# Substitutions in a minibinder against a Fis family regulator

The target was a Fis family transcriptional regulator from Burkholderiaceae.

Target sequence: MLLPLPVARVRAMSLENHLALAAMCNGHGNVDLMTCLIKALYLTYFMRDAVQDSDDLALLREAEAALERSVTRVENLQKWSVAEDDRAVVEQTLALYDRQLASAPAHRHMDASDRLADFFNSDMRSPIATGGVANRIA

Starting binder: DDDDDDDDSRKSSDRLARLLAIHMKIQSALSDYEESGSEDDLEAAIDILEKIAKKYKNDPAINDLVIRSWIKLFDIIEEQEE

Predicted starting complex, target first:
């Protein structure tokens, strides 16, 4: 199927993600909003075309580090937040995901969602750090 | 596999993946019960929450997720009793 996702669905997904970031930045964050951002990050990774989108990997690694700092703040300060210095890289990741959702065939998003689910059933490791391989190489 | 605690020495980069994986597992169990209303699915959801709470009792991020998930489960139980 080469048809893209319906525009209304793409817009709703984008709104949900950008609102989650805004809440994390403005003192209204919580764990559900945090996992929303983590899911968007990893789906962005699985939807990327490794041949055409190779430069985006650095962005995704920076966004992952930013969200890791957010988890550290929960452990230290019991607050769910994205720091001001981290906002831009997370926002740029969500913008990349928006473009992917707008341009990709609908089955690509379904396949990425399936890959995410399969990946976490096996190892609970970062797909970005492992290159999307479920078993360990090192 | 029963040698050392190598898995527990994992780096902080795996915390996001673990948090998301646990969230997805909980949400799947809650959704199953919400759709079926069956006592088997309710028991499965309770078992999952109790197991996660016990395993991660010293993890503040996962503890917050567990507390919020119990609140969601209670709301679903009330809806099913309508």
């Amino acid at each position: 199927m080469l048809l893209p996702l319906p525009v209304a669905r793409v817009r709703a997904m984008s709104l949900e993600n950008h609102l989650a970031l805004a809440a994390m930045c403005n003192g209204h964050g919580n764990v559900d909003l945090m996992t929303c951002l983590i899911k968007a990050l990893y789906l962005t990774y699985f939807m990327r075309d490794a041949v055409q989108d190779s430069d985006d990997l650095a962005l995704l690694r920076e966004a992952e580090a930013a969200l890791e700092r957010s988890v550290t703040r929960v452990e230290n300060l019991q607050k769910w937040s994205v720091a001001e210095d981290d906002r831009a890289v997370v926002e740029q990741t969500l913008a990349l995901y928006d473009r992917q959702l707008a341009s990709a065939p609908a089955h690509r998003h379904m396949d990425a969602s399936d890959r995410l689910a399969d990946f976490f059933n096996s190892d609970m490791r970062s797909p970005i750090a492992t290159g999307g391989v479920a078993n360990r190489i090192a | 596999d029963d040698d050392d605690d190598d898995d527990d020495s994992r780096k902080s980069s795996d915390r996001l993946a673990r948090l998301l994986a646990i969230h997805m597992k909980i949400q799947s169990a809650l959704s199953d019960y919400e759709e079926s209303g069956s006592e088997d699915d309710l028991e499965a959801a309770i078992d999952i929450l109790e197991k996660i709470a016990k395993k991660y009792k010293n993890d503040p991020a996962i503890n917050d997720l567990v507390i919020r998930s119990w609140i969601k489960l209670f709301d679903i139980i009330e809806e099913q009793e309508e």

Every structure and binding effect described here was computed rather than measured.

## Variant 1: L20V and P60S

L20V with P60S left the binder's predicted hold on the target looser than at the start. Binder Leu20, in helix 1, had nestled among target Ile38, Lys39, Tyr42, Leu116 and Phe120, and the shorter valine no longer reached Tyr42 or Leu116. In binder helix 3, Ser60 met target Glu75 just as proline had. Poorer filling of the largely hydrophobic site at position 20 was the likelier cause, though neither substitution was tested alone. The starting design remained the current lead.

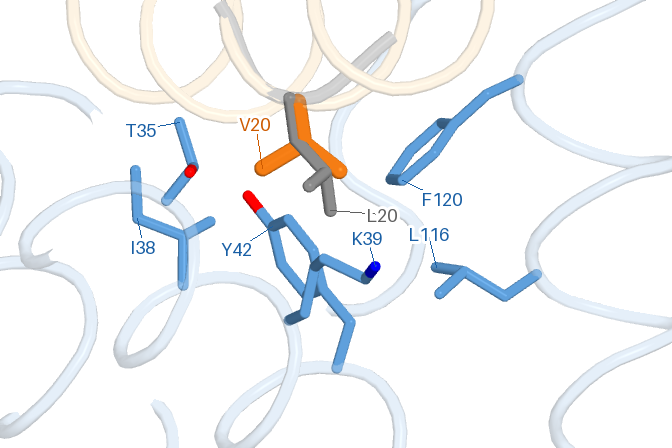
L20V beside target Ile38, Lys39, Tyr42, Leu116 and Phe120, with the old side chain gray, the new one orange and target residues blue. The close-ups each come from a single predicted structure, whose polar contacts are dashed; the text goes by what most predictions agree on, which may be fewer bonds.

## Variant 2: L19E and A61S

On this prediction, L19E with A61S made binding far weaker. Binder Leu19, in helix 1, had rested against target Val31, Thr35 and Trp80, which glutamate only grazed. Binder Arg15 also lost its salt bridge to target Glu68, and binder His23 its hydrogen bonds to target Asp32 and Thr35. Ser61, in binder helix 3, kept contact with target Trp80. The glutamate was the main suspect, since a charge is costly to bury against a mostly nonpolar surface. The pair was dropped.

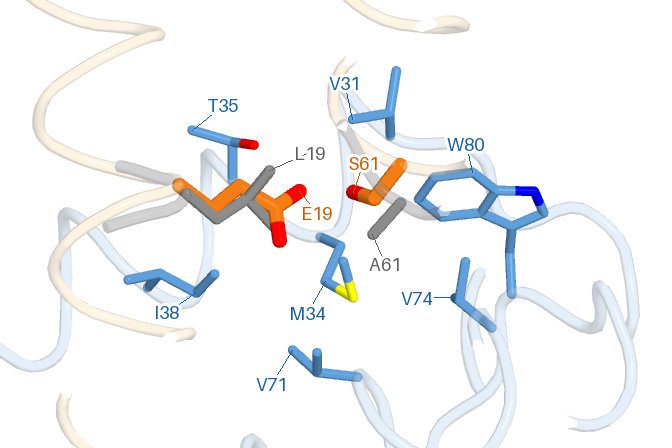
L19E and A61S with target Val31, Met34, Thr35, Ile38, Val71, Val74 and Trp80.

## Variant 3: D14N and L16A

The computed outcome of D14N with L16A, both in helix 1, was a gain in binding. Binder Asn14 kept the aspartate's contact with target Arg125 and its hydrogen bond to the backbone of target Ser126. Binder Leu16 had touched target Ile38, Glu64, Leu67, Glu68 and Val71. Alanine retained the packing only at Ile38, while its backbone formed a hydrogen bond to Glu68.

Elsewhere, the backbone of binder Arg15 also bonded to target Glu68, binder Ile22 reached target Met124, and binder Asp59 no longer sat near the like charge of target Glu75, although binder His23 lost its hydrogen bonds. A smaller residue at 16 may have let the helix settle differently, but the credit belonged to the pair. Both were carried forward in the current lead.

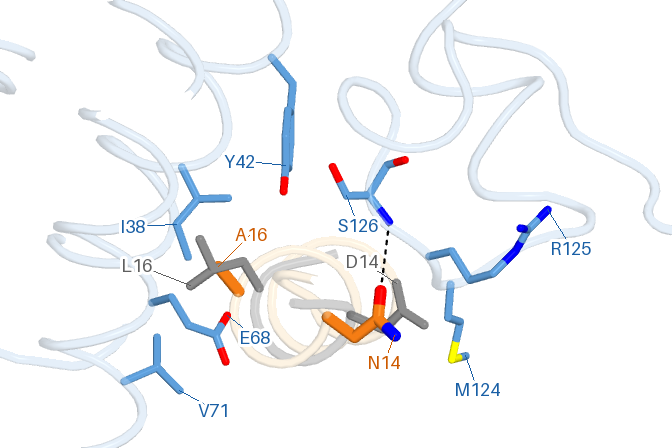
L16A and D14N with target Ile38, Glu68, Val71, Arg125 and Ser126.

## Variant 4: H23Y

H23Y was predicted to leave binding about unchanged from the current lead. Binder His23, in helix 1, lay against target Thr35, and tyrosine did the same. The larger ring found no further partner, and histidine stayed.

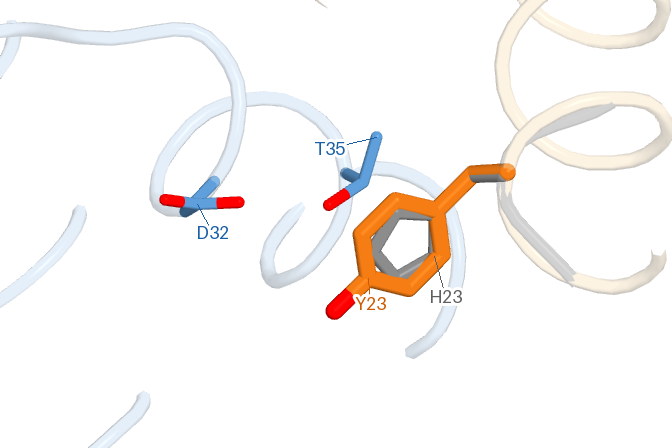
H23Y beside target Asp32 and Thr35.

## Variant 5: R15Y

R15Y loosened the modelled hold on the target. Binder Arg15, in helix 1, had stretched along target Glu68, Val71 and Thr72, forming salt bridges with target Glu68 and Glu75. Tyrosine kept the backbone hydrogen bond and the contacts with Glu68 and Val71, but lost Thr72 and the salt bridges. Either the missing charge or the fit of a rigid ring on this acidic patch could have been responsible. Arginine was retained.

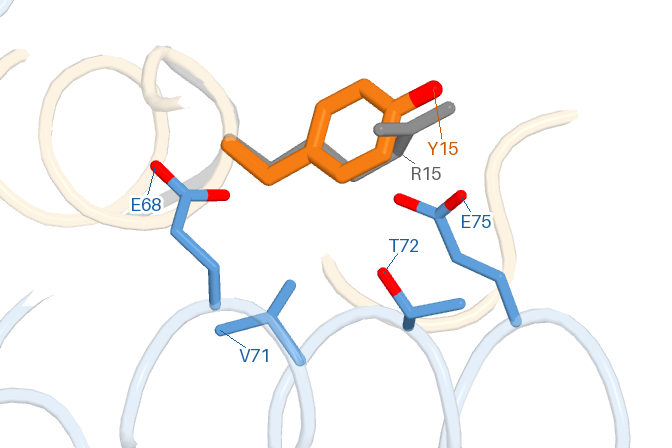
R15Y with target Glu68, Val71, Thr72 and Glu75.

## Variant 6: R15A and A21G

In the model, R15A with A21G made binding weaker. Binder Ala15 gave up the salt bridges, keeping only the backbone bond to target Glu68 and contact with target Val71, which binder Leu19 now also touched. Further along helix 1, binder Ala21 had sat against target Phe120 and Met124, and glycine hardly reached them. Both substitutions removed contact, and glycine also tends to destabilize helices, so the blame could not be divided. Neither was kept.

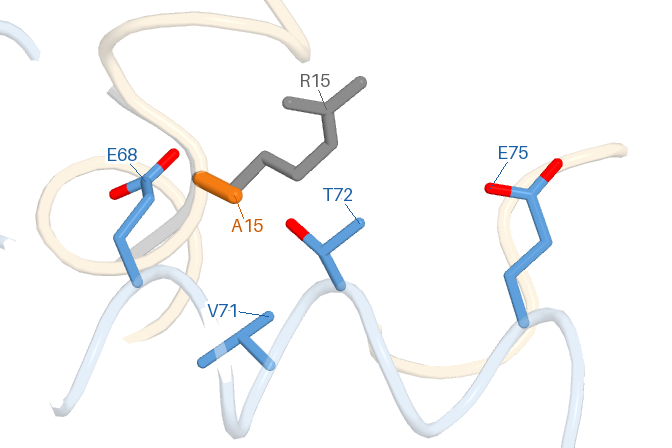
R15A beside target Glu68, Val71, Thr72 and Glu75.

## Variant 7: R15A and D47K

The predicted outcome of R15A with D47K was no real change in binding. Binder Ala15 shed the same contacts as before, while position 47, in binder helix 2, had no lasting target contact with either charge. Unless Lys47 compensated from a distance, the arginine's salt bridges were worth little, as is common for those exposed to water. That suggested R15Y had suffered from the ring it introduced. The current lead stood.

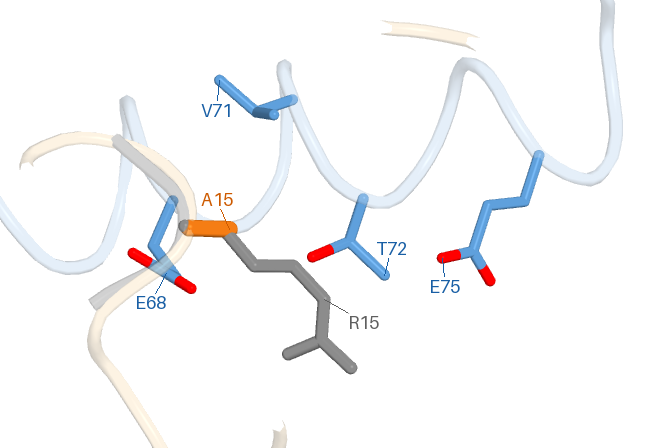
R15A with target Glu68, Val71, Thr72 and Glu75.

## Variant 8: S13G and A21G

Against the current lead, S13G with A21G was predicted to give an essentially unchanged binder. Binder Ser13, in helix 1, had only brushed target Glu68, and glycine was similarly peripheral. Binder Gly21 again lost close contact with target Phe120 and Met124. A21G and R15A had now each been tolerated in other company, so variant 6 may have reflected small costs adding up. The glycines were not adopted.

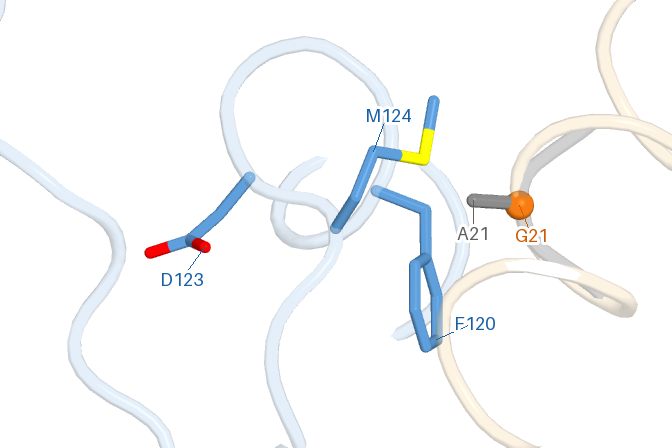
A21G with target Phe120, Asp123 and Met124.

## Variant 9: A61I

A61I left the computed grip looser than that of the current lead. Binder Ala61, in helix 3, had rested on target Trp80, and isoleucine added target Val74 and Glu75. Helix 1, however, lost packing between binder Leu19 and target Trp80, binder Arg15 and target Glu68, and binder Ile22 and target Met124. The branched side chain appeared to act as a wedge, gaining local contact at the expense of the neighbouring helix. Alanine stayed.

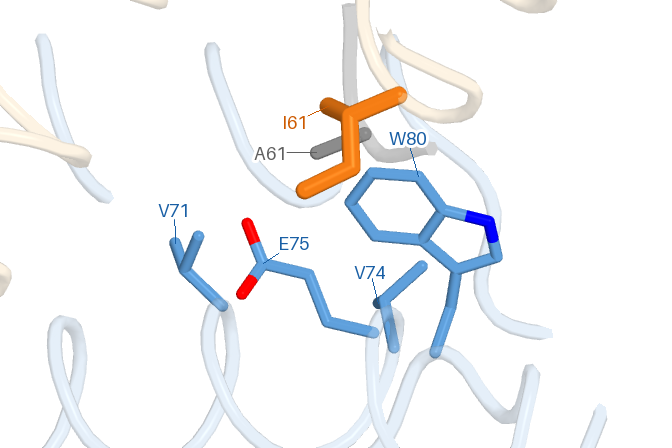
A61I with target Val71, Val74, Glu75 and Trp80.

## Variant 10: M24E and L65Y

On this prediction, M24E with L65Y made binding much weaker. Binder Met24, in helix 1, had covered target Leu116, Ala117 and Phe120. Glutamate left that hydrophobic patch for a salt bridge with target Lys39, and binder Ile22 lost target Met124. In binder helix 3, Tyr65 touched target Val31 as leucine had. The salt bridge was probably a poor exchange for nonpolar packing, though tyrosine's bulk may also have hurt. Both were discarded.

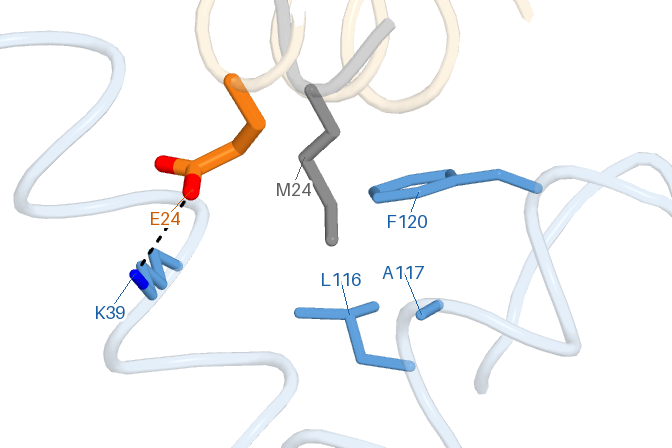
M24E with target Lys39, Leu116, Ala117 and Phe120.

## Variant 11: R68S

The modelled outcome of R68S was a gain in binding. Binder Arg68, in helix 3, had leaned on target Val31 and formed a salt bridge with target Asp32. Serine replaced these with a hydrogen bond to Asp32. The contacts alone did not explain the gain, but a short polar group may have satisfied the aspartate without the cost of confining a long, flexible arginine. R68S joined D14N and L16A in the current lead.

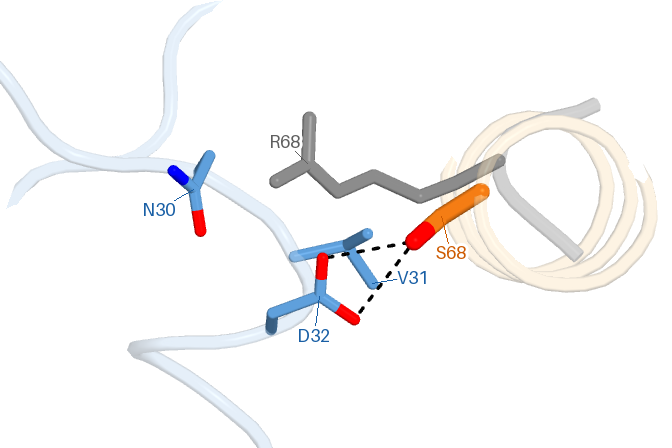
R68S with target Asn30, Val31 and Asp32.

## Variant 12: S13G and R15A

S13G with R15A was predicted to bind about as well as the current lead. Binder position 13 stayed at the fringe of the interface. Binder Ala15 lost target Thr72 and the salt bridge to target Glu75, but kept target Val71 and the backbone hydrogen bond to target Glu68, which needs no long side chain. Neither substitution was carried forward.

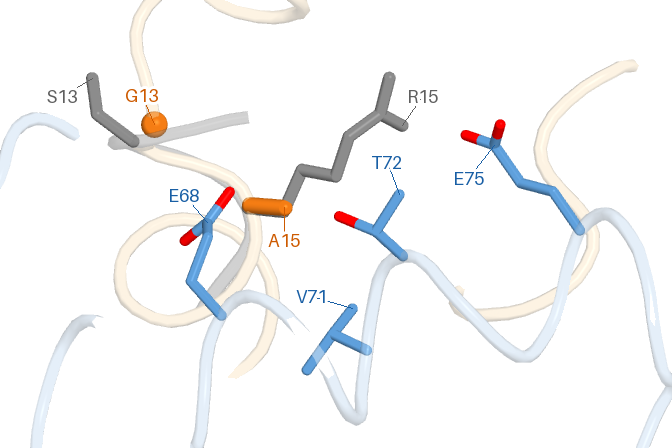
R15A and S13G with target Glu68, Val71, Thr72 and Glu75.

## Variant 13: H23S

H23S left the predicted hold about as it was. Binder Ser23 still touched target Thr35. With histidine, tyrosine and serine all serving similarly, this contact seemed to ask little of side-chain size. The current lead was unchanged.

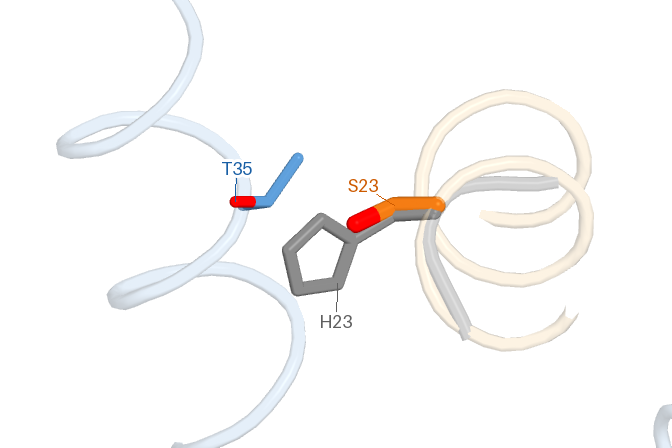
H23S beside target Thr35.

## Variant 14: K11L and A21E

By this computation, K11L with A21E made binding weaker. In helix 1, binder Lys11 had lacked a stable partner, whereas leucine reached target Arg125. Binder Glu21 kept target Phe120 but lost target Met124. Between them, binder Ala17 traded target Phe120 and Arg125 for Phe119. A carboxylate beside nonpolar side chains could have disturbed this stretch, as could the leucine's new contact. The pair was dropped.

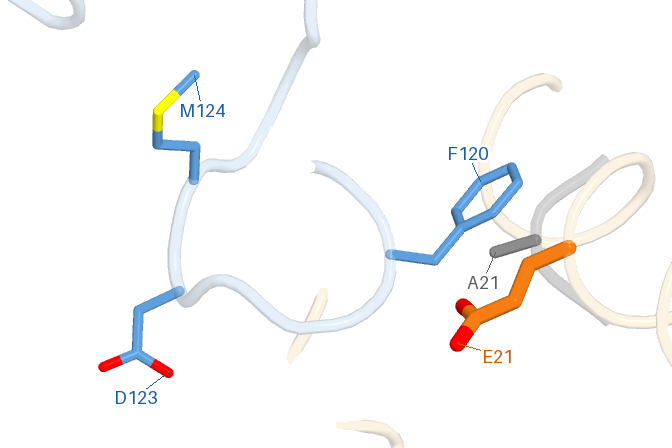
A21E with target Phe120, Asp123 and Met124.

## Variant 15: K11D

The computed outcome of K11D was no real change in binding. Neither lysine nor aspartate at binder position 11 held on to the target, which probably explained why reversing the charge mattered so little. Binder Arg15 came away from target Thr72 at no apparent cost. Lysine stayed.

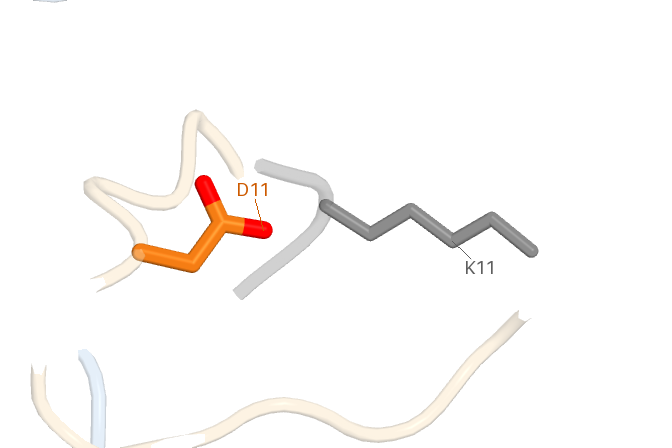
K11D with the old binder laid onto the new pose and no target residue close enough to be drawn.

## Variant 16: D59S

Against the current lead, D59S was predicted to give a binder of similar strength. Binder Asp59, in the loop before helix 3, had made no lasting contact, while serine hydrogen-bonded to target Glu75. Binder Arg15 switched its salt bridge from target Glu75 to Glu68 and lost target Thr72, and binder Ala61 reached target Val74. These exchanges appeared to balance, and the substitution was not kept.

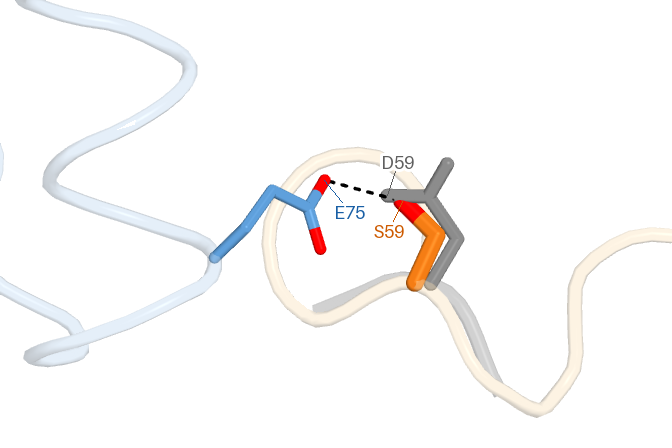
D59S beside target Glu75.

## Variant 17: R15A and N58K

R15A with N58K left the modelled hold much as it was. Binder Ala15 again kept just the backbone bond to target Glu68 and contact with target Val71. Binder position 58, in the loop, engaged the target with neither side chain. The arginine once more looked dispensable, but the current lead stayed in place.

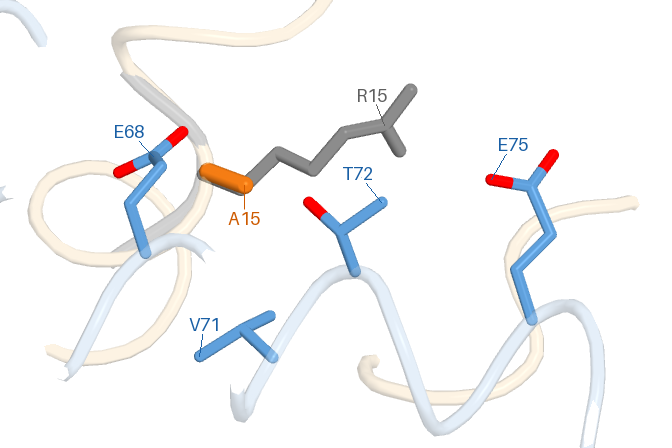
R15A near target Glu68, Val71, Thr72 and Glu75.

## Variant 18: L20M and S68I

On this prediction, L20M with S68I made binding weaker. Binder Met20 kept the leucine's contacts with target Ile38, Lys39, Tyr42 and Phe120 and added Thr35. Binder Ile68 pressed against target Val31 and Asp32 but could not supply serine's hydrogen bond. Covering a carboxylate with a nonpolar group was a plausible cost, though methionine's greater flexibility could have contributed too. Neither was adopted.

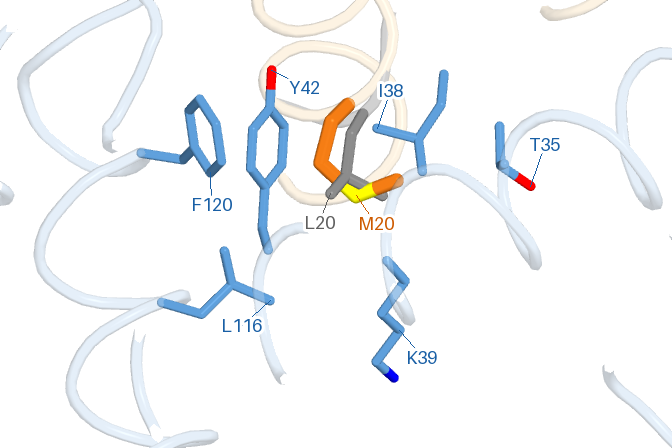
L20M with target Thr35, Ile38, Lys39, Tyr42, Leu116 and Phe120.

## Variant 19: R10L

The predicted outcome of R10L was no real change in binding. Binder position 10, in the loop before helix 1, formed no persistent target contact as arginine or leucine, so the new hydrophobic group apparently had nothing to bury against. Arginine was retained.

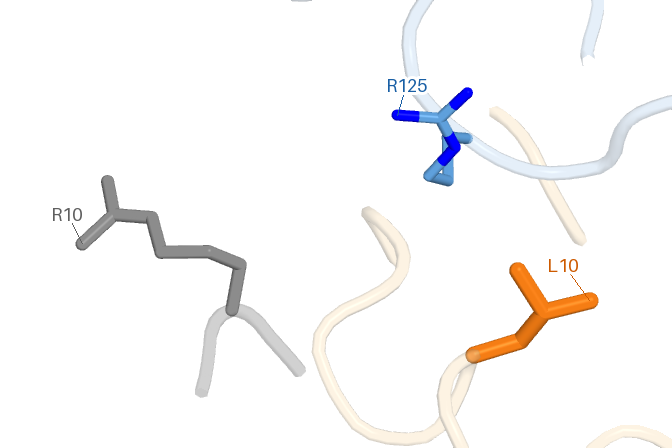
R10L and target Arg125, with the old binder laid onto the new pose.

## The final design

The best design overall was variant 11, carrying D14N, L16A and R68S. It was predicted to bind better than the start, and its interface was modelled with confidence.

Final binder: DDDDDDDDSRKSSNRAARLLAIHMKIQSALSDYEESGSEDDLEAAIDILEKIAKKYKNDPAINDLVISSWIKLFDIIEEQEE

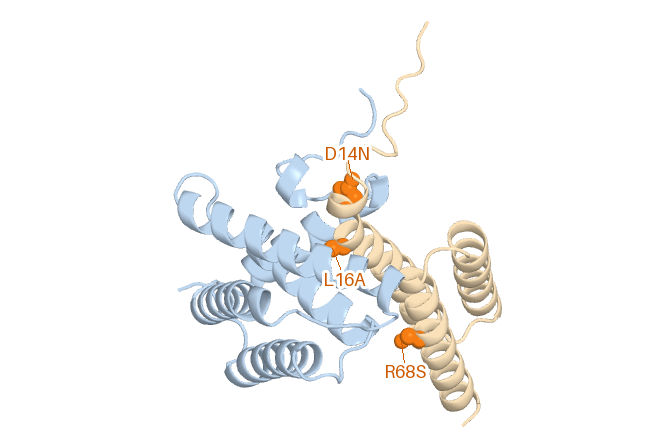
The whole final complex, with the target pale blue, the binder pale orange and the side chains that differ from the start as orange spheres.

## What this target wanted from a binder

The predictions favored a nonpolar face on binder helix 1: Leu19 against target Val31, Thr35 and Trp80, Leu20 among target Ile38, Lys39, Tyr42 and Phe120, and Met24 over target Leu116, Ala117 and Phe120. Variants with glutamate at 19 or 24 fared worst, and those with glutamate at 21, or valine or methionine at 20, also lost ground, although each carried a second substitution.

Around that core, the predictions favored small binder residues. Ala16, which arrived with Asn14, offered its backbone to target Glu68, while Ala17 and Ala21 lay against target Phe120. On binder helix 3, alanine suited position 61 beside target Trp80 better than isoleucine did, and a short hydrogen-bonding serine at 68 suited target Asp32 better than arginine.

Binder positions 10, 13, 23, 47, 58 and 59 tolerated the changes tried, as did 11 with aspartate, and position 15 usually accepted alanine but not tyrosine. The things to avoid, by these predictions, were negative charge on the hydrophobic face, extra bulk where a small residue already fitted, and giving up nonpolar packing for a salt bridge.